The target was a DUF4144 family protein from Shewanella.

Target sequence: MTTAPKNELTDVCWPALWLAAQADELVVVEDLHDLIALAGEQYRLVNVADRLIDSQLQQWCWQDNAWLHQPARCTLVELTEHFRRHAALCNVCCLEKLTFPDFTTLINTLKSID

Starting antibody Fv, numbered sequentially along each chain: VH: QVQLKESGPGLVAPSQSLSITCTVSGFSLTSFSINWVRQPPEKGLEWLGMITSSGSTDYNSALKSRLSITKDNSKSQVFLKMNSLQTDDTARYYCAMEYLENIFLYWGQGTLVTVSA VL: NIMMTQSPSSLAVSAGEKVTMSCKSSQSLLNEDLNVNLLAWYQQKPGQSPKLLIYWESGRYSGVPDRFTGSGSGTDFTLTINSVQTEDLAVYYCHQSYSGNTFGGGTKLEIK

A model of the two together, with the target as the first chain:
Amino acid sequence: MTTAPKNELTDVCWPALWLAAQADELVVVEDLHDLIALAGEQYRLVNVADRLIDSQLQQWCWQDNAWLHQPARCTLVELTEHFRRHAALCNVCCLEKLTFPDFTTLINTLKSID
Amino acid sequence: QVQLKESGPGLVAPSQSLSITCTVSGFSLTSFSINWVRQPPEKGLEWLGMITSSGSTDYNSALKSRLSITKDNSKSQVFLKMNSLQTDDTARYYCAMEYLENIFLYWGQGTLVTVSA
Amino acid sequence: NIMMTQSPSSLAVSAGEKVTMSCKSSQSLLNEDLNVNLLAWYQQKPGQSPKLLIYWESGRYSGVPDRFTGSGSGTDFTLTINSVQTEDLAVYYCHQSYSGNTFGGGTKLEIK
């Protein structure tokens, strides 16, 4: 009998954001199938401690070949900091005072700069 | 680029043991599980077993007593050992990277092992 | 143990024709946590390793042409190729991953 953990993705409120643990990159994930599409053809593979943050600020961590739900929610303040770091990779400047009123505005803005 | 490559002995005598190494690149063995699958000539695919990112293993119940899968994360290598070979163990042996609910996304080219007296 | 039965074992068609092949499992493959059937289809061209075509019964993998369609009902699953191309010459395997891992016996597709 295997003791490997299972993916705990039943309650994800899509769309979500994938936060790389070792980089400043944010990726929009539209639905469960998009996780497979992003992995395709060696384009985008998850690493240990990568996070998935849904539209209700719930979060999951990649560990032991599974997305494991975390009890603490992410905050919009933290996501905004990640957004600013991502935008710097895209050579978008002058974002020091940028804030977002909600997840939807953040994610729509992210889509516009990518 | 994701790559998996199997390296094995080619020819093995009956009753001996098989050792095959799967060397991976483009991803970490700490992030993904590796599965082993074999295919006898002109026949279908048979799952042998797997090793998780954390090192847990599971095996095909029909072969479990003869199989051992281990890995070395720092060398990016997974090892398959199979004891007490018989001629019907002749097959091409593949390793594959698993993602989300046992989808085998990437496969090695396979290595042919012939068991012959 | 879950048994997987594929039919037919082989078939030959002309390019442009529609092909349907069947895969039947001995029990349900439904993962209730994700609400998907844990059934995949792999294509193996001559001399090559298997390649993923369809995951979770009906999801088309990246780069797979839309002429490939996976579907199913209960324990009966179908791979359909709407207009077969010469490059589709291959053996097609279904695979369950609900409990352990089991491949079907394969369906060999030849182009006349």
């Amino acid at each position: 009998m295997t003791t490997a953990p299972k993916n705990e993705l039943t309650d994800v409120c899509w769309p979500a954001l994938w936060l790389a643990a070792q980089a400043d990159e944010l990726v929009v994930v539209e639905d469960l199938h998009d996780l497979i599409a992003l992995a395709g053809e060696q384009y985008r593979l998850v690493n240990v401690a990568d996070r998935l943050i849904d539209s209700q600020l719930q979060q999951w961590c990649w560990q032991d070949n599974a997305w494991l739900h975390q009890p603490a929610r992410c905050t919009l303040v933290e996501l905004t900091e990640h957004f600013r770091r991502h935008a710097a990779l895209c050579n978008v400047c002058c974002l020091e005072k940028l804030t977002f009123p909600d997840f939807t505005t953040l994610i729509n803005t992210l889509k516009s700069i990518d | 680029q994701v790559q998996l490559k199997e390296s094995g002995p080619g020819l093995v005598a009956p009753s001996q043991s098989l050792s095959i190494t799967c060397t991976v690149s483009g991803f970490s063995l700490t992030s993904f599980s590796i599965n082993w699958v074999r295919q006898p000539p002109e026949k279908g695919l048979e799952w042998l077993g797997m090793i998780t990112s954390s090192g847990s293993t599971d095996y095909n119940s029909a072969l479990k007593s003869r199989l051992s899968i281990t890995k070395d994360n720092s060398k990016s290598q997974v090892f398959l050992k199979m004891n007490s070979l018989q001629t019907d163990d002749t097959a091409r042996y593949y390793c594959a990277m698993e993602y989300l609910e046992n989808i085998f996304l990437y496969w090695g080219q396979g290595t042919l092992v012939t068991v012959s007296a | 143990n879950i048994m997987m039965t594929q039919s037919p074992s082989s078939l030959a068609v002309s390019a442009g024709e529609k092909v349907t092949m069947s895969c039947k499992s001995s029990q349900s493959l439904l993962n209730e946590d994700l609400n998907v059937n844990l059934l995949a289809w792999y294509q193996q061209k001559p001399g090559q390793s298997p390649k993923l075509l369809i995951y979770w019964e009906s999801g088309r993998y990246s780069g797979v042409p839309d002429r490939f369609t996976g579907s199913g009902s209960g324990t009966d699953f179908t791979l359909t190729i709407n207009s077969v191309q010469t490059e589709d010459l291959a053996v097609y395997y279904c695979h369950q991953s609900y409990s352990g891992n089991t491949f079907g016996g394969g369906t060999k597709l030849e182009i006349k």

All structures and outcomes here are computed predictions, untested by experiment.

Heavy T30H, in CDR-H1, was predicted to have no effect on binding. Threonine only grazed target V48, and the larger histidine did no more. The starting design remained the current lead.

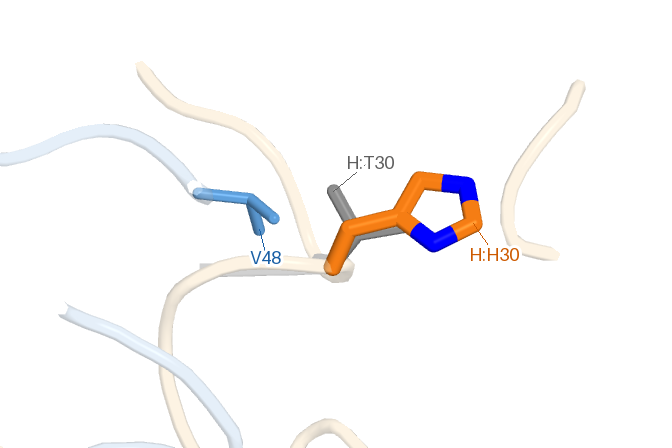
Heavy T30H beside target V48, with the old side chain gray, the new one orange and target residues blue. The close-ups each come from a single predicted structure, whose polar contacts are dashed; the text follows the consensus of the predictions, so the two can differ.

With heavy S33N in CDR-H1, the binder was expected to bind the target as before. The serine's hydrogen bond to target N65 gave way to packing against that residue, apparently an even trade, and light W56 lost contact with target H33. The lead was unchanged.

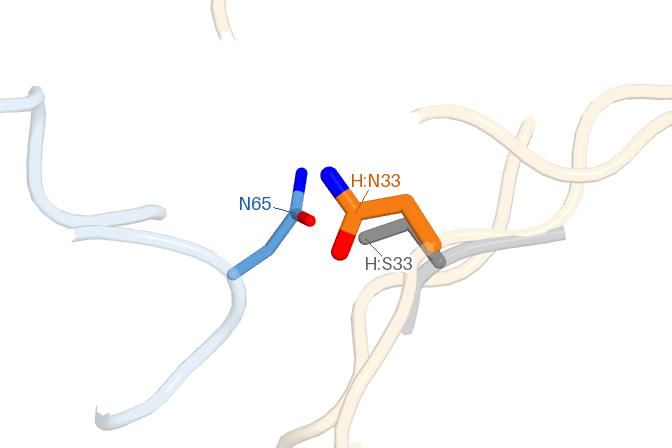
Heavy S33N beside target N65.

The prediction was that heavy S31E/S53H greatly weakened binding. Heavy S31 had hydrogen-bonded to target V48 and W62, and heavy S53, in CDR-H2, to target D64 and N65. The variant could not be placed reliably. Either replacement might have disturbed these bonds, and both were dropped.

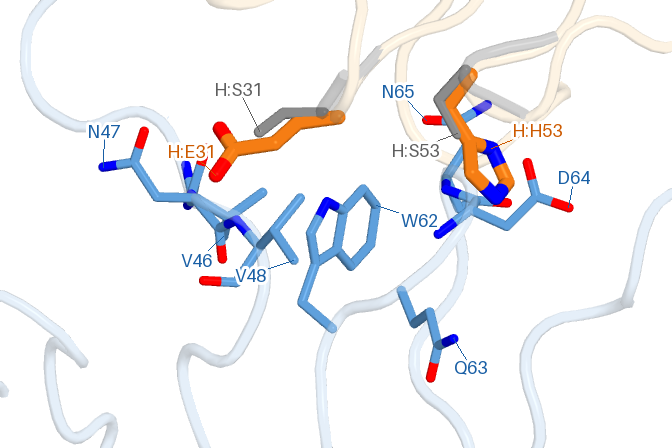
Heavy S31E/S53H overlaid on the earlier pose, near target V48, W62, D64 and N65.

Heavy S31N/D58L was predicted to weaken binding. It replaced the serine bonded to the target V48 backbone and a CDR-H2 aspartate that just reached target T2. With no dependable pose, the cause stayed unclear, and neither substitution was kept.

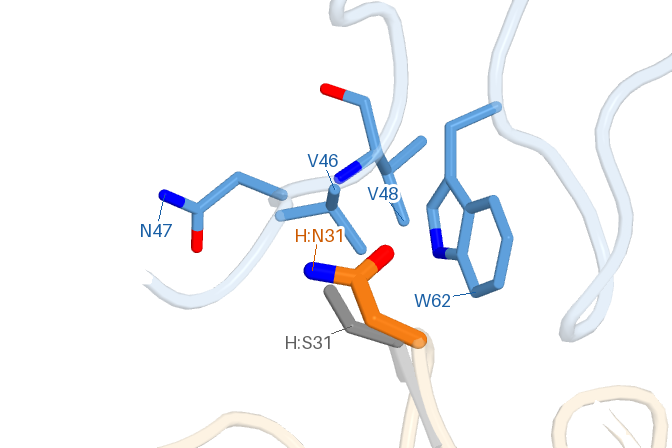
Heavy S31N overlaid on the earlier pose, near target V46, N47, V48 and W62.

Carrying heavy I103T in CDR-H3, the binder was expected to bind much less readily. Isoleucine had rested against I36 on a target helix, whereas the threonine design found no convincing placement. Threonine offers less nonpolar surface, though that may not be the whole explanation. It was discarded.

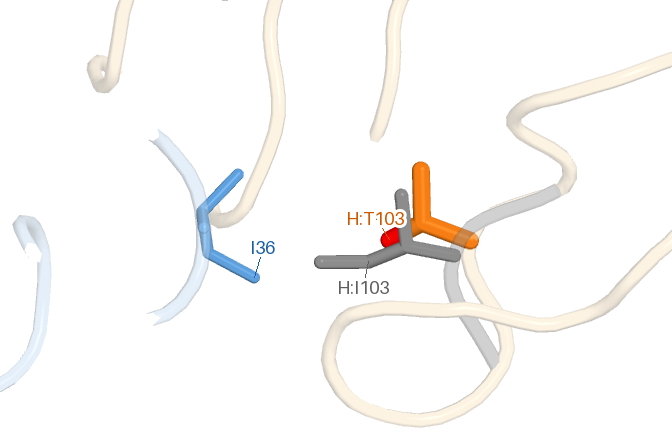
Heavy I103T overlaid on the earlier pose, beside target I36.

The modelling suggested that heavy Y99W sharply weakened binding. This CDR-H3 tyrosine had nestled among target I36, A39 and W62. The variant's pose was uncertain, perhaps because the broader indole fitted poorly between helix and strand. Tyrosine stayed.

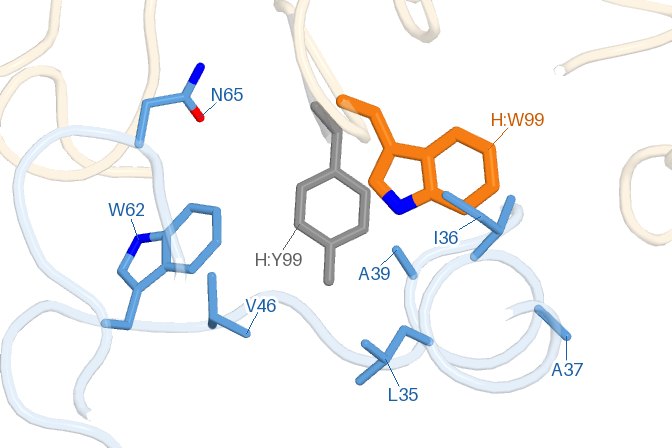
Heavy Y99W overlaid on the earlier pose, near target L35, I36, A39 and W62.

Heavy L100M/light Y61W had no predicted effect on binding. In CDR-H3, leucine had touched target L35 and I36; flexible methionine left L35 but reached N7, W62 and W67, with a backbone hydrogen bond to N65. In CDR-L2, tryptophan added target A39 to the tyrosine's contacts with I36 and G40. Losses elsewhere, including the bond from heavy E101 to target N7, may have offset these gains. The lead held.

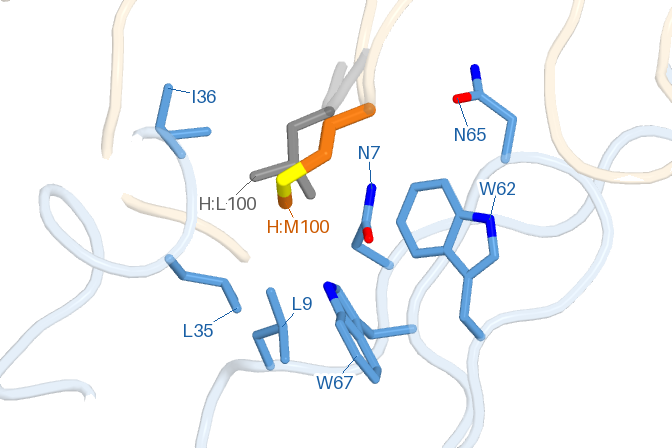
Heavy L100M among target N7, L35, I36, W62, N65 and W67.

With heavy S54Y/E101L, the binder was expected to bind far less readily. Heavy S54 in CDR-H2 had hydrogen-bonded to target D64, and heavy E101 in CDR-H3 to target N7. No trustworthy pose emerged. Losing either polar partner could have mattered, and the pair was rejected.

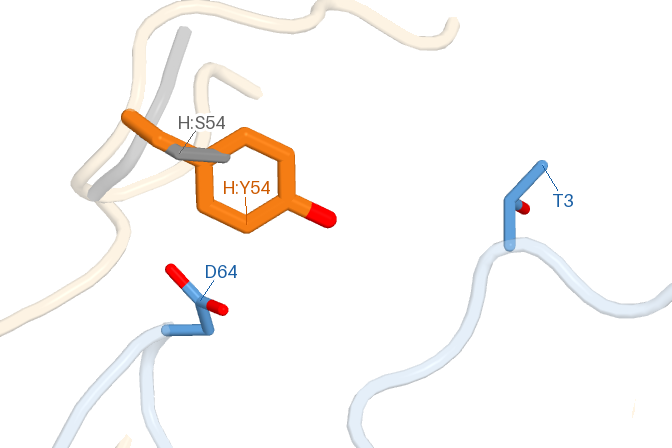
Heavy S54Y near target T3 and D64.

The prediction was that heavy G26A/E101L weakened binding. Alanine in CDR-H1 brushed target L45 just as glycine had. Leucine, whose side chain cannot hydrogen-bond, hardly reached target N7. Heavy V2 gained contact with target L45, but heavy S54 lost its bonds to target D64. The polar losses probably dominated, and neither substitution was retained.

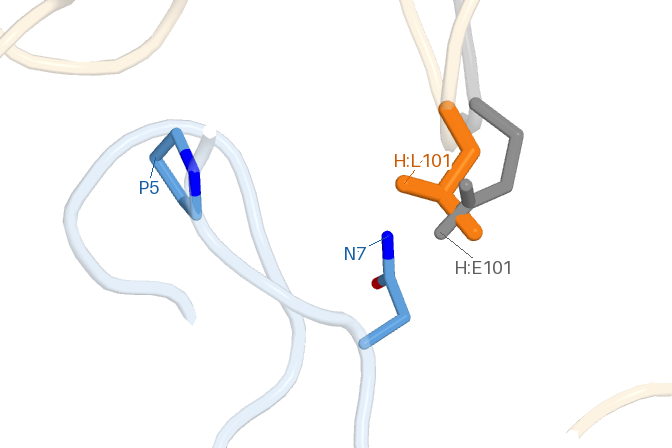
Heavy E101L near target P5 and N7.

Heavy F32Y/Y106F was predicted to improve binding. In CDR-H1, tyrosine kept the phenylalanine's packing on target L45 and V46 and added a hydrogen bond to the V46 backbone, while losing W62. In CDR-H3, phenylalanine traded a bond to the target A39 backbone for packing against Y43. Heavy L100 also reached target W62, and heavy E101 released target N7. Either ring could have supplied the gain, and this design became the current lead.

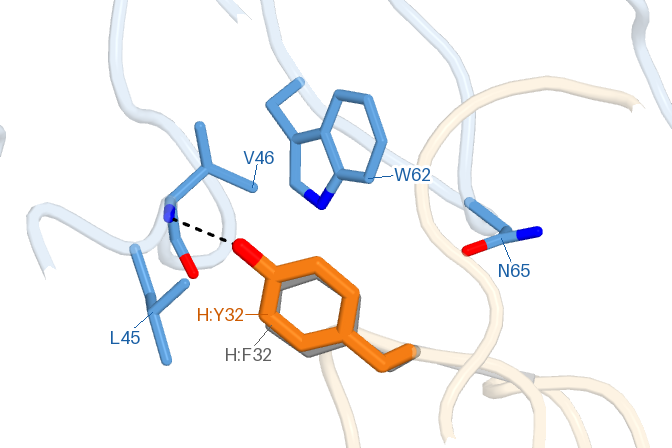
Heavy F32Y near target L45, V46, W62 and N65.

With heavy S54R/light Y55H, the binder was expected to bind much less readily than the new lead. Heavy S54 had bonded to target D64, while light Y55, a framework residue, had bonded to target H33 and packed against H33 and I36. Although arginine can pair with aspartate, the variant had no reliable pose and was dropped.

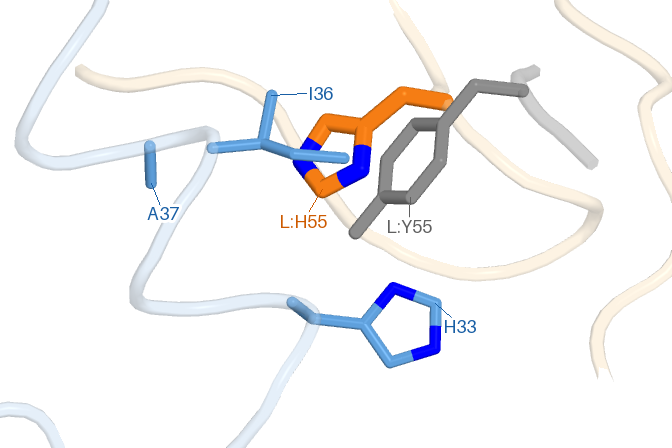
Light Y55H near target H33, I36 and A37.

The modelling suggested that heavy S31E/light Y55H greatly weakened binding. The replaced serine had bonded to the target V48 backbone and the tyrosine to target H33; the variant's placement was unresolved. Both substitutions had appeared in other poor designs, but never alone, so neither could be singled out. The lead stayed.

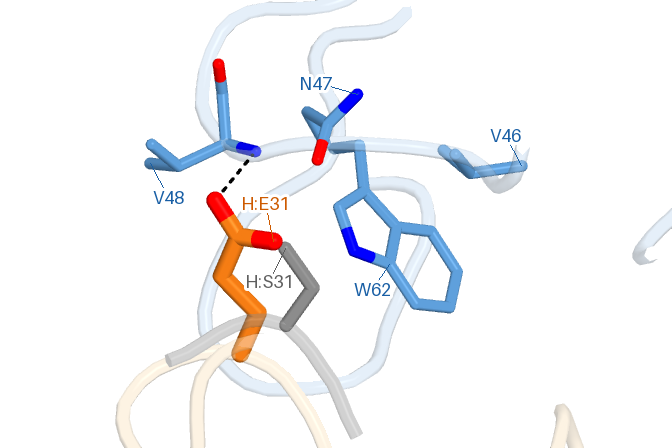
Heavy S31E near target V46, N47, V48 and W62.

Heavy I103Q/light Y55G was predicted to leave binding about the same. Both positions went from packing on target I36 to scarcely touching it, and the bond to target H33 disappeared. Heavy Y99 and E101 gained bonds to the backbones of target L35 and N7, while bonds to target D64 and N65 were lost. Neither original side chain therefore seemed indispensable, and lost packing alone could not explain the I103T result. The lead was unchanged.

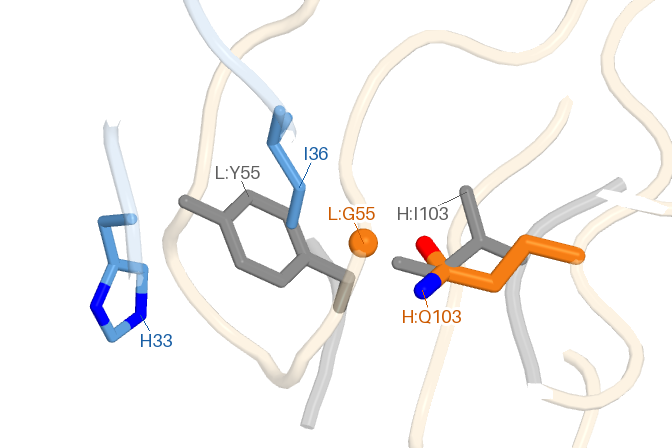
Light Y55G and heavy I103Q near target H33 and I36.

Given heavy S33H/S53A, the binder was expected to bind more readily. Both serines had hydrogen-bonded to target N65. Histidine instead packed against target D64 and N65, while alanine packed against D64 and bonded to it through its own backbone. Heavy M50, T52 and D58 also gained contact with target T2. A closer fit to these loops may have outweighed the lost bonds, and the pair was carried forward as the current lead.

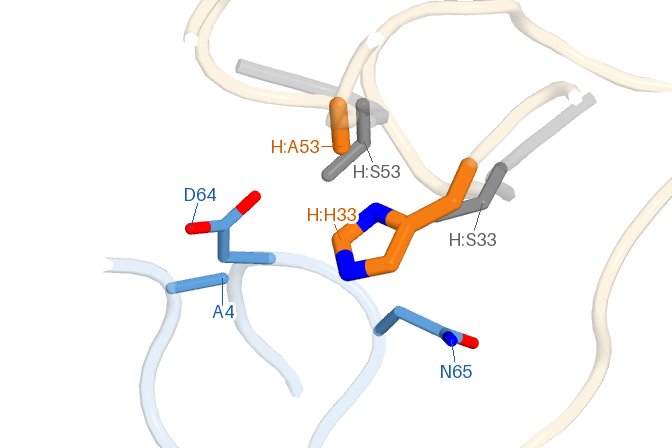
Heavy S33H/S53A near target A4, D64 and N65.

The prediction was that heavy S56N/L100F severely weakened binding. In CDR-H2, serine had grazed target T3, and asparagine made no lasting contact. Phenylalanine kept the leucine's packing on target L35 and I36, lost W62, and added N7, L9, L32 and W67. Heavy V2, T52 and Y99 each lost a contact, so the ring may have displaced its neighbors, though the contacts did not clearly explain so large a decline. Both substitutions were dropped.

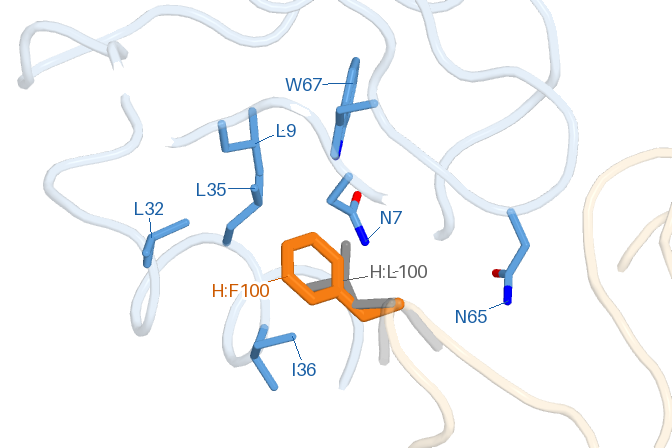
Heavy L100F among target N7, L9, L32, L35, I36 and W67.

Heavy T52Y/D58Y, both in CDR-H2, was predicted to weaken binding greatly. Heavy Y52 lost the threonine's packing on target T2 and only skimmed T3, A4 and D64. Heavy Y58 still touched target M1 but lost the aspartate's bond to its backbone and the contact with T2. Heavy S54 also lost its bond to target D64. Two rings were possibly too bulky beside the target's N-terminus, and the lead held.

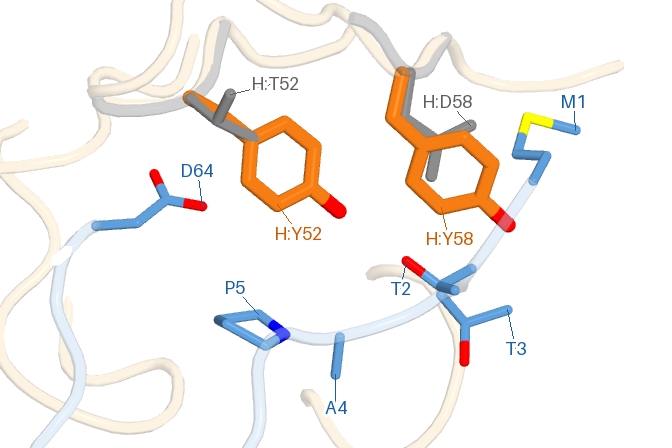
Heavy T52Y/D58Y near target M1, T2, T3, A4 and D64.

With heavy S31Y, the binder was expected to bind more readily. Tyrosine preserved the serine's hydrogen bonds to target V48 and W62, added packing against V46, N47 and W62, and formed a backbone-to-backbone bond with N65. Heavy Q1 reached target Y43, and heavy Y99 exchanged target W62 for L45. The ring probably helped by covering more surface while retaining the polar contacts. It was kept.

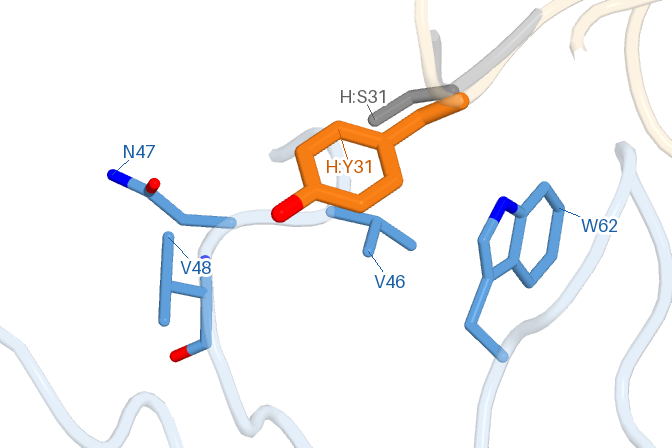
Heavy S31Y near target V46, N47, V48 and W62.

The best design overall was heavy S31Y/F32Y/S33H/S53A/Y106F with the original light chain. It had a confidently modelled interface and far better predicted binding than the start.

Final sequence: VH: QVQLKESGPGLVAPSQSLSITCTVSGFSLTYYHINWVRQPPEKGLEWLGMITASGSTDYNSALKSRLSITKDNSKSQVFLKMNSLQTDDTARYYCAMEYLENIFLFWGQGTLVTVSA VL: NIMMTQSPSSLAVSAGEKVTMSCKSSQSLLNEDLNVNLLAWYQQKPGQSPKLLIYWESGRYSGVPDRFTGSGSGTDFTLTINSVQTEDLAVYYCHQSYSGNTFGGGTKLEIK

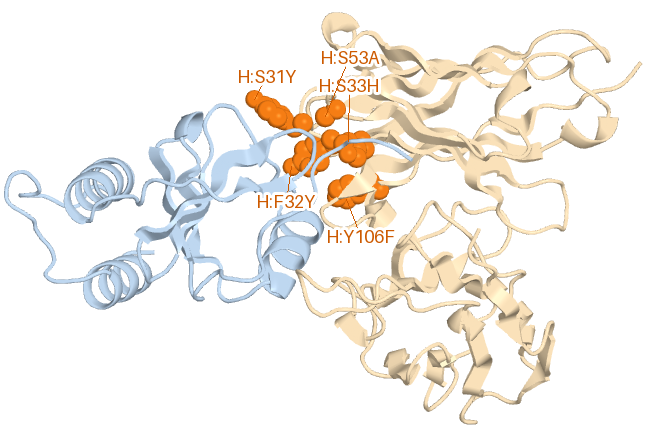
The final complex, with the target pale blue, the binder pale orange and the changed side chains as orange spheres.

Against this target, the predictions favored tyrosines at heavy 31 and 32, which combined packing around target L45, V46 and W62 with hydrogen bonds to the loop backbone. They also favored histidine at heavy 33 paired with alanine at 53 against target D64 and N65, and phenylalanine at heavy 106 against target Y43. Only S31Y showed its benefit in isolation.

The target helix around I36 was covered by heavy Y99, L100 and I103 and light Y55, W56 and Y61, mostly through aromatic and aliphatic packing, although some paired changes there were tolerated. Polar heavy S54, D58 and E101 bonded to target D64, M1 and N7, respectively.

The predictions argued against heavy Y99W and I103T individually. Less certainly, since these came only in pairs, they disfavored large side chains at heavy 52, 53, 54 and 58, glutamate or asparagine at heavy 31, heavy L100F, heavy E101L and light Y55H. Added bulk fared best where it preserved the hydrogen bonds already in place.